# Substitutions in a minibinder directed at Persicobacter thiamine-phosphate synthase

Target sequence (possibly a single domain of the enzyme): MKTNLIFISQGNGVEENLNSIRKAIKAGADWVQLRLKAVSEAEIMTGAKAAMDLCKENNVLLTLNDHPSIVKELGIPSVHLGLTDMPVSEARALLGPEVVIGGTANTFEDIKMHVAAGADYVGVGPMRFTTTKKNLSPVLGFEGYQSIIEQMKSEGLDIPVFAIGGLTADDFLSLSQVGVHGVSLSSALLNAAQPELLIEKIDQHFSSHTISSKSL

Starting binder (72 residues): MSKKKKEKKREKKERKLARRLAKLILAMKNGEITPEEYNELKRKLGLNSYPFFTPEGRELIRKMKEEIKKEQ

Co-folded model of the target and the binder:
Amino acid sequence: MKTNLIFISQGNGVEENLNSIRKAIKAGADWVQLRLKAVSEAEIMTGAKAAMDLCKENNVLLTLNDHPSIVKELGIPSVHLGLTDMPVSEARALLGPEVVIGGTANTFEDIKMHVAAGADYVGVGPMRFTTTKKNLSPVLGFEGYQSIIEQMKSEGLDIPVFAIGGLTADDFLSLSQVGVHGVSLSSALLNAAQPELLIEKIDQHFSSHTISSKSL
Amino acid sequence: MSKKKKEKKREKKERKLARRLAKLILAMKNGEITPEEYNELKRKLGLNSYPFFTPEGRELIRKMKEEIKKEQ
Repeated sequence: MKTNLIFISQGNGVEENLNSIRKAIKAGADWVQLRLKAVSEAEIMTGAKAAMDLCKENNVLLTLNDHPSIVKELGIPSVHLGLTDMPVSEARALLGPEVVIGGTANTFEDIKMHVAAGADYVGVGPMRFTTTKKNLSPVLGFEGYQSIIEQMKSEGLDIPVFAIGGLTADDFLSLSQVGVHGVSLSSALLNAAQPELLIEKIDQHFSSHTISSKSL
Repeated sequence: MSKKKKEKKREKKERKLARRLAKLILAMKNGEITPEEYNELKRKLGLNSYPFFTPEGRELIRKMKEEIKKEQ
């Protein structure tokens, strides 16, 4: 079980995003996020249903980006909420205690807010500048992650952190060493010459964060 | 401490924490605590630090919920 990687779907429209998920699953990802932008709600519903079937067939955890009402209607096990989406506290009340809720964070204060609101994990970024979002958040770099993790420790905030935004394989060791739980990847996984090897490297660098299978 | 002994100690800790989280989950589902109380207790008990969102973690929670229901 590889709990240290969230693959975020990519492509234009529903079918390309679903194809990106199929490729990630074939490479060995066991946690995927369906992220559909610039499509209708009907298309999101259609894509979410298909992604849920695909993930169930392969024993993969599915997270839907945004759309908590669709998460509730379809029984999707996880939702990820950006800073302008429904607040995490509202989503927790709507979805109950068993849905895995992730929050986007760019700062330590965002992390504090998400912990208080009931998030299960945070995606913290960007590591590097990215043009895929119109958000102009400051680049963190390794020093930014180190500072955030130190602040979290000083206030007793233990929530798992997933680094995101412009990551490469060369980042994984240093991110693990500063205390990051894992990484979120999109195009870096799809464009890798050997995506199975990339996932194995993530496993190797972050493996101490995995729940023991014997605890079952 | 041997590798095998460290692993057993970790497994016991994980089951203990999973059982605590399962109790909170059942309490919220039964209306015994509010979502706000659930979030606060989860944080105060240190349950955010463990990745129960994994397939193994979710199965452990399911098992703990079943154990708790049988005791009731």

The site spanned a helix and loop of the target (R92 to E98), the stretch from V115 to D120, a largely hydrophobic patch (W31, V100, P160, F162) and both chain ends. Binder helices 1 and 2 lay against the region around P97, and the following loop reached the hydrophobic patch before leading into helix 3.

All structures and outcomes here came from a structural model and remain unverified predictions. Each mutant was compared with the reference, the best design up to that point. Substitutions always refer to the binder.

## 1. E14L and K29E

With E14L and K29E in helix 1, predicted binding was improved, and the pair became the reference. L14 only grazed target I211, while E29 replaced a salt bridge to target E98 with a like-charge approach. Neither change explained the gain. The binder also shifted, bringing its Y50 against target P160 and moving the hydrogen bonding of its N39 from the A117 backbone to V115 and A116.

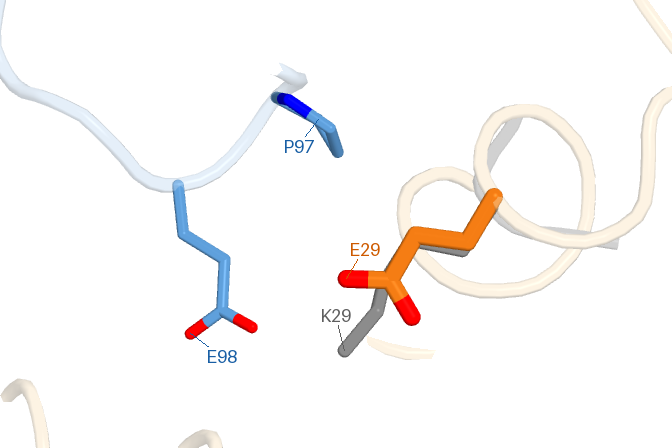
K29E beside target P97 and E98, with the old side chain gray, the new one orange and target residues blue. Dashes in these pictures mark polar contacts in a single prediction; the text goes by what most predictions agree on, which may be fewer bonds.

## 2. Y38A and R58K

Y38A (helix 2) and R58K (helix 3) greatly reduced predicted binding and were discarded. Y38 had rested on target P97 and hydrogen-bonded to its backbone, neither of which alanine maintained. Position 58 left target P77 and formed a salt bridge with D120, but in the altered pose binder I25 lost P97 and E98. Weakened anchoring around P97 was a plausible cause.

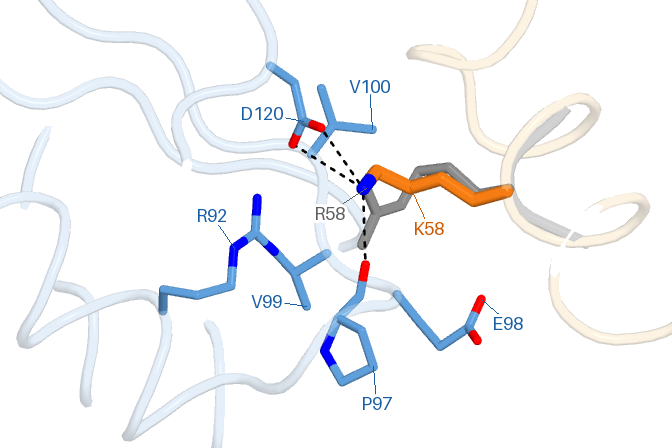
R58K near target R92, P97 to V100 and D120, with the old binder superposed on the new pose.

## 3. Y50F and T54P

Predicted binding was reduced by the loop substitutions Y50F and T54P, so the reference stood. Although it lacked only a hydroxyl, F50 did not keep tyrosine's contacts with target P160 and H181, and P54 loosened on M1. Proline restricts the backbone and may have repositioned the loop.

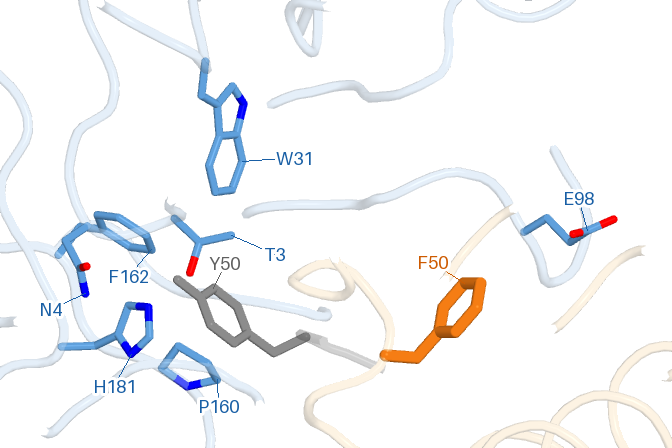
Y50F amid target W31, P160, F162 and H181.

## 4. K42H and P55T

Combining K42H (helix 2) with P55T (helix 3) sharply reduced predicted binding, and neither was kept. Histidine, shorter than lysine and mostly neutral, lost the salt bridge to target D120. T55 only brushed M1 and N59, whereas proline had sat against N59. The missing charge pair probably contributed.

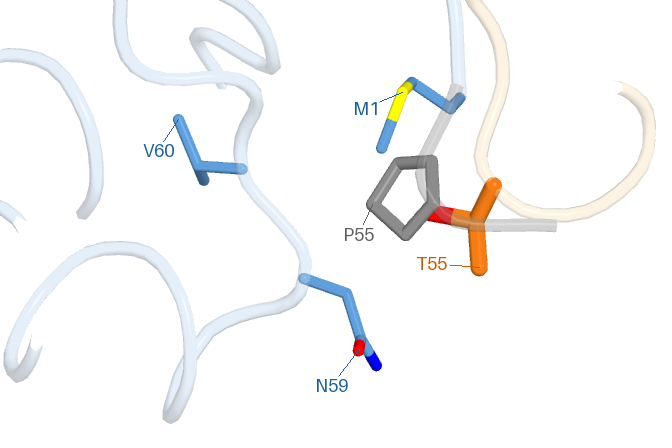
P55T with target M1, N59 and V60.

## 5. Y50G and P51Q

The loop mutant Y50G/P51Q showed reduced predicted binding and was set aside. Glycine left no side chain to cover target P160 and H181, and Q51 gave up proline's contact with I211. Replacing both residues probably also made the loop more flexible.

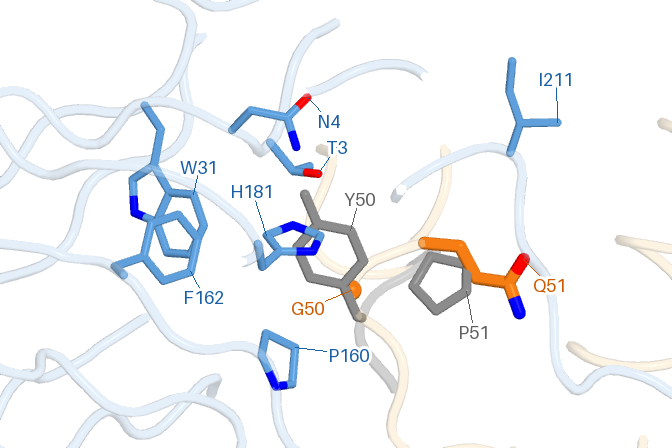
Y50G and P51Q near target P160, H181 and I211.

## 6. M28W and Y50L

M28W (helix 1) and Y50L (loop) improved predicted binding, and both were carried forward. The broad indole of W28 retained methionine's contacts with target G96 and P97 and extended to R92 and A93. L50 kept P160 and exchanged H181 for W31 and F162, nonpolar partners well suited to leucine. Either substitution could have supplied the gain.

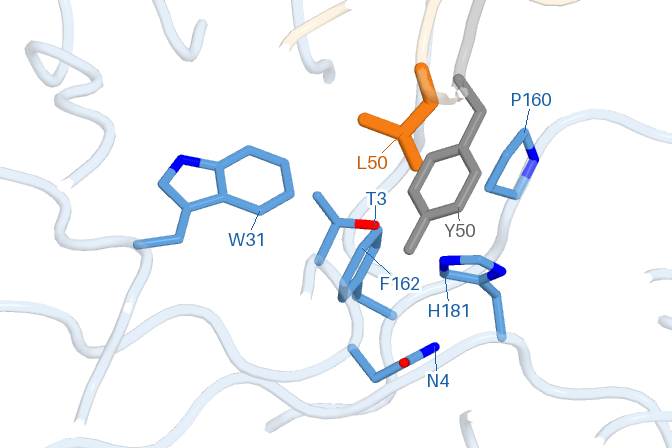
Y50L beside target W31, P160, F162 and H181.

## 7. W28M and F53W

Reverting W28M while introducing F53W in the loop greatly reduced predicted binding; the reference was retained. M28 no longer reached target R92 or A93. W53 kept W31 and V100 but left L61, P77 and S78 for D120 and Y121, and binder L50 lost W31. Both lost helix coverage and the displaced ring may have mattered.

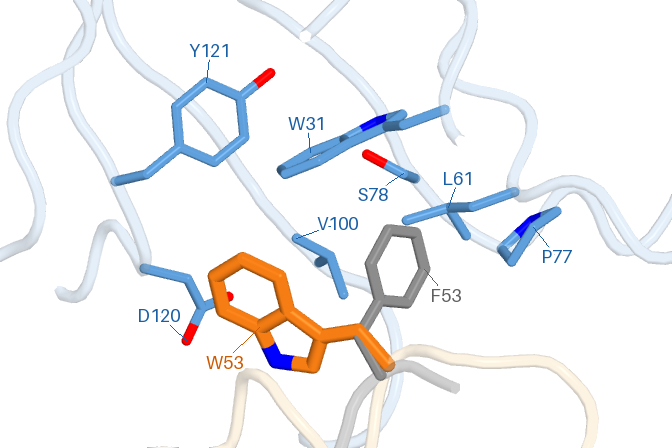
F53W among target W31, L61, P77, S78, V100, D120 and Y121.

## 8. L45R, P51Q and F53W

Predicted binding was improved by L45R (helix 2) with P51Q and F53W (loop), giving a new reference. Position 45 had no lasting target contact before or after. Unlike the proline, Q51 lay against target I211 and hydrogen-bonded to its backbone. W53 now kept all of phenylalanine's partners (W31, L61, P77, S78, V100) and added T3. Both loop substitutions had appeared in poorer mutants, so their value apparently depended on context.

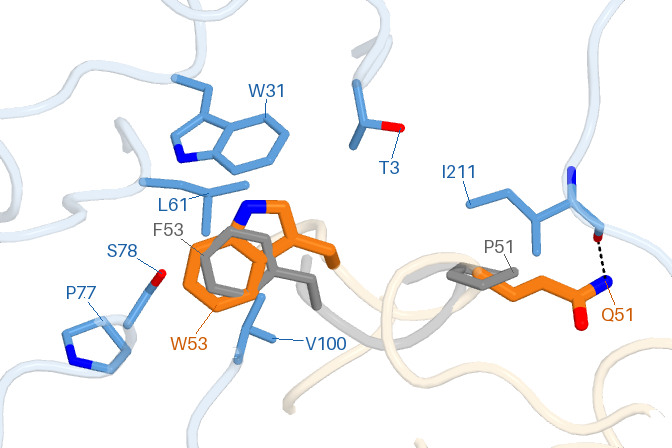
F53W and P51Q with target T3, W31, L61, P77, S78, V100 and I211.

## 9. K13L and K42R

K13L (helix 1) together with K42R reduced predicted binding and was not adopted. L13 gained a contact with target L216, and R42, like lysine, paired with D120 close to R92. These local contacts did not explain the decline, but the binder shifted and its W53 lost target T3 and L61.

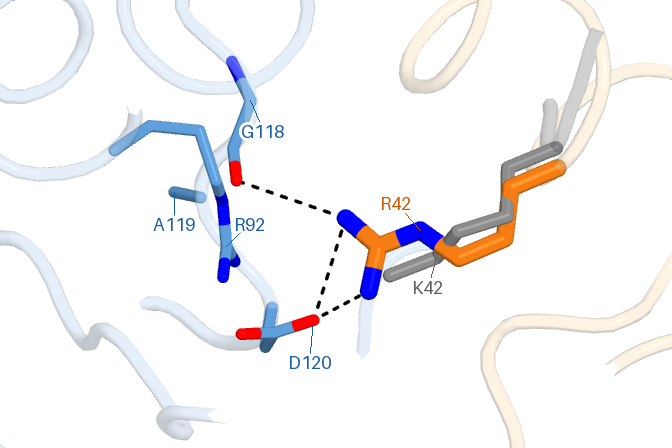
K42R near target R92 and D120.

## 10. R58H, I61A and K65G

The helix 3 substitutions R58H, I61A and K65G left predicted binding much reduced and were dropped. H58 held target P77 only loosely, A61 lost a marginal contact with E98, and G65 removed the salt bridge to E98. Glycine may also have destabilized the helix, although the individual effects could not be separated.

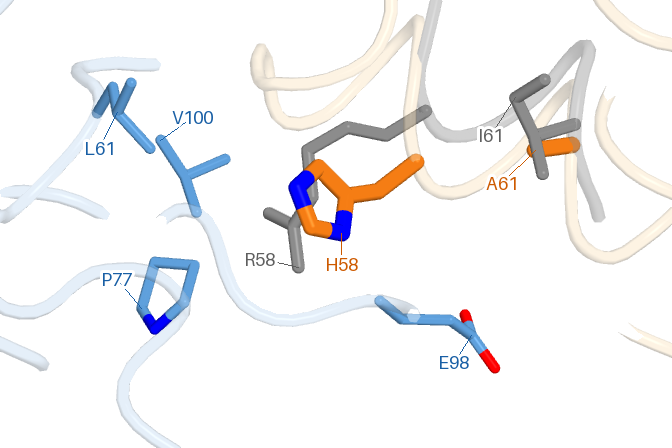
R58H and I61A with target L61, P77, E98 and V100.

## 11. Q51F, P55S and I61V

For Q51F, P55S and I61V, predicted binding was reduced, leaving the reference in place. The phenylalanine side chain could not reproduce the hydrogen bond to target I211. S55 traded nonpolar contact with M1 and N59 for a hydrogen bond to N59, while position 61 remained peripheral. Binder L50 also lost target W31 as the pose moved.

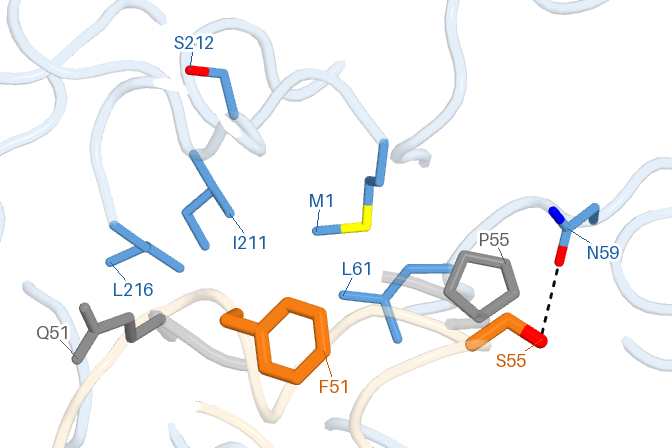
Q51F and P55S near target M1, N59, I211 and L216.

## 12. E29K and G46V

E29K and the loop substitution G46V reduced predicted binding, and both were rejected. K29 restored the salt bridge to target E98, but V46 lost glycine's light contact with S212 to K214, and binder W53 slipped off T3 and W31. A branched residue may have prevented a loop conformation available to glycine.

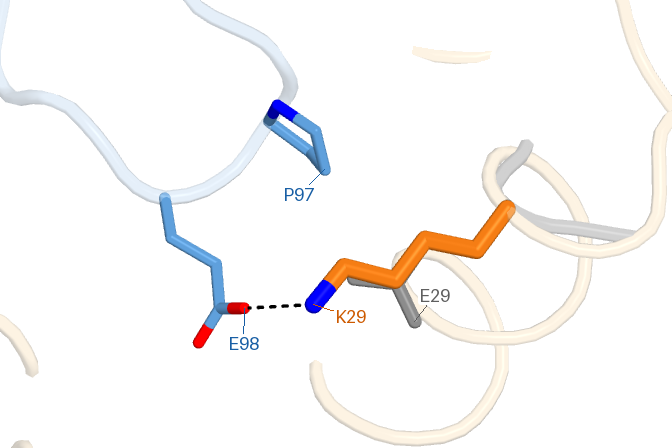
E29K beside target P97 and E98.

## 13. Q51L and W53K

With Q51L and W53K, predicted binding was reduced, so the reference continued. L51 touched target I211 and S212 without the hydrogen bond. K53 formed a salt bridge with D30 and a hydrogen bond to the K2 backbone, but abandoned P77, S78 and V100. These polar gains seemingly could not replace a broad aromatic surface.

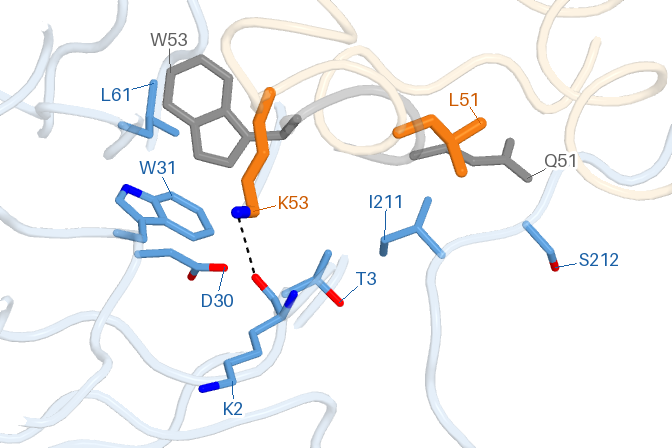
W53K and Q51L with target K2, D30, W31, L61, I211 and S212.

## 14. E29R and Q51R

E29R and Q51R left predicted binding essentially unchanged and were not carried forward. R29 turned the like-charge approach to target E98 into a salt bridge, while R51 stayed against I211 without the hydrogen bond. Either the effects cancelled or both were small.

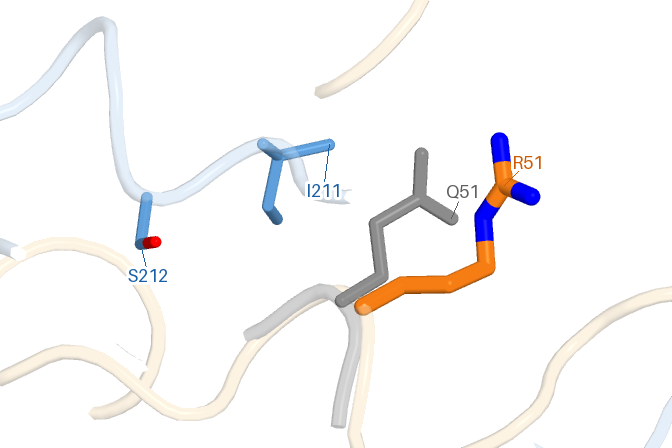
Q51R beside target I211 and S212.

## 15. N39Y and S49N

Predicted binding was reduced by N39Y (helix 2) and S49N (loop), and neither was retained. Y39 exchanged the hydrogen bond to the target A117 backbone for bonds to R92 and G118, and N49 lost serine's faint contacts. The bulkier ring may have displaced helix 2, since binder Y38 lost its hydrogen bond to target P97.

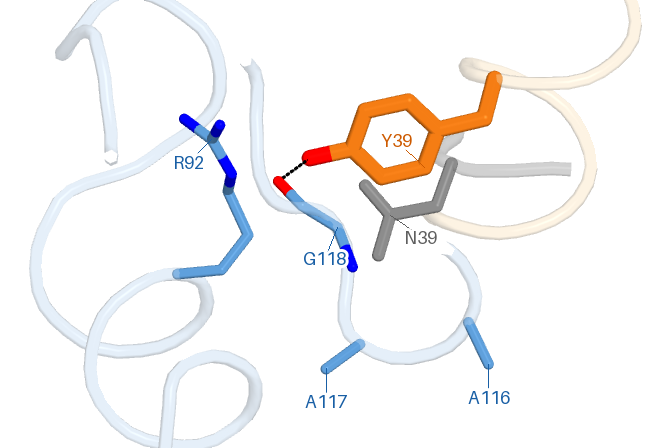
N39Y with target R92 and A116 to G118.

## 16. I25V, Q51D and R58M

After I25V (helix 1), Q51D and R58M, predicted binding was about the same, and the reference stayed. V25 preserved contact with target P97 and E98, D51 touched I211 without the hydrogen bond, and M58 left P77 to graze L61. Neither the Q51 hydrogen bond nor arginine at 58 therefore appeared essential.

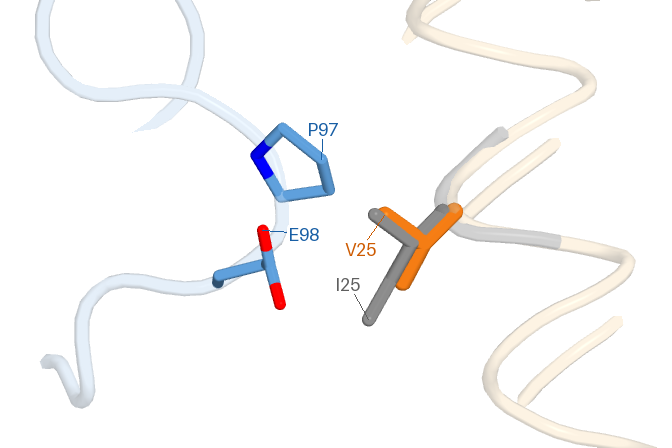
I25V against target P97 and E98.

## 17. Y38G and K42L

Y38G and K42L in helix 2 greatly reduced predicted binding and were discarded. G38 lost the ring contact and hydrogen bond with target P97, and uncharged L42 could not pair with D120. The binder shifted, its L50 leaving target W31 and Y121. Helix 2 had probably lost its main anchors, with glycine also weakening the helix.

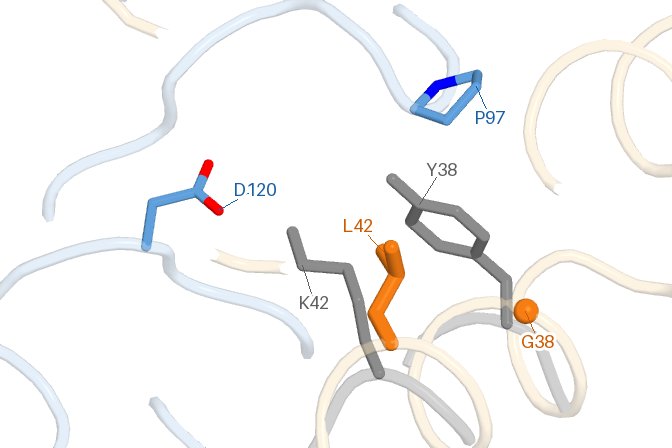
K42L and Y38G with target P97 and D120.

## Final design and preferences of the target

Mutant 8 was the best design overall, carrying E14L, M28W, K29E, L45R, Y50L, P51Q and F53W. Its predicted binding was greatly improved over the start, and its interface was modelled with confidence.

Final binder: MSKKKKEKKREKKLRKLARRLAKLILAWENGEITPEEYNELKRKRGLNSLQFWTPEGRELIRKMKEEIKKEQ

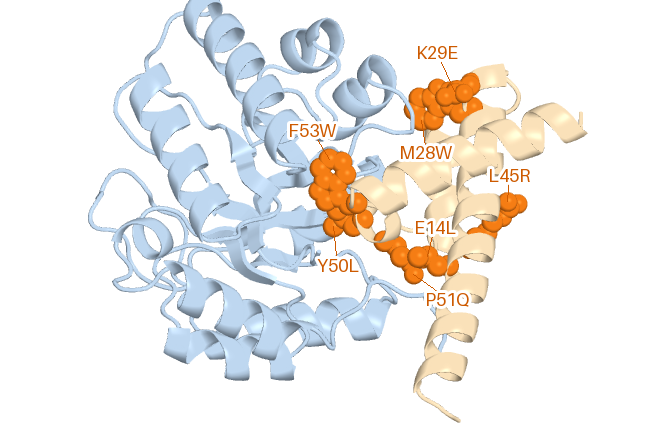
The final complex, with the target pale blue, the binder pale orange and side chains differing from the start as orange spheres.

Because substitutions were always combined, the preferences of individual positions were inferred. Around target P97, the predictions favored broad aromatic side chains at binder W28 and Y38, supported by isoleucine or valine at 25. They also favored a compact hydrogen-bonding residue at 39 and lysine at 42, opposite target D120. Every mutant that removed Y38 or the charge at 42 fared far worse.

In the binder loop, the predictions favored leucine at 50 against target W31, P160 and F162, and an aromatic at 53 spanning W31, L61, P77 and V100. Helix 3 was best left with P55 against target M1 and N59, and K65 paired with E98. Binder positions 29, 51 and 58 were more permissive, and a salt bridge from 29 brought no evident benefit.

The predictions argued against stripping the anchoring side chains, replacing G46 with a branched residue, or accepting new polar contacts at the cost of the loop's seat on the hydrophobic patch.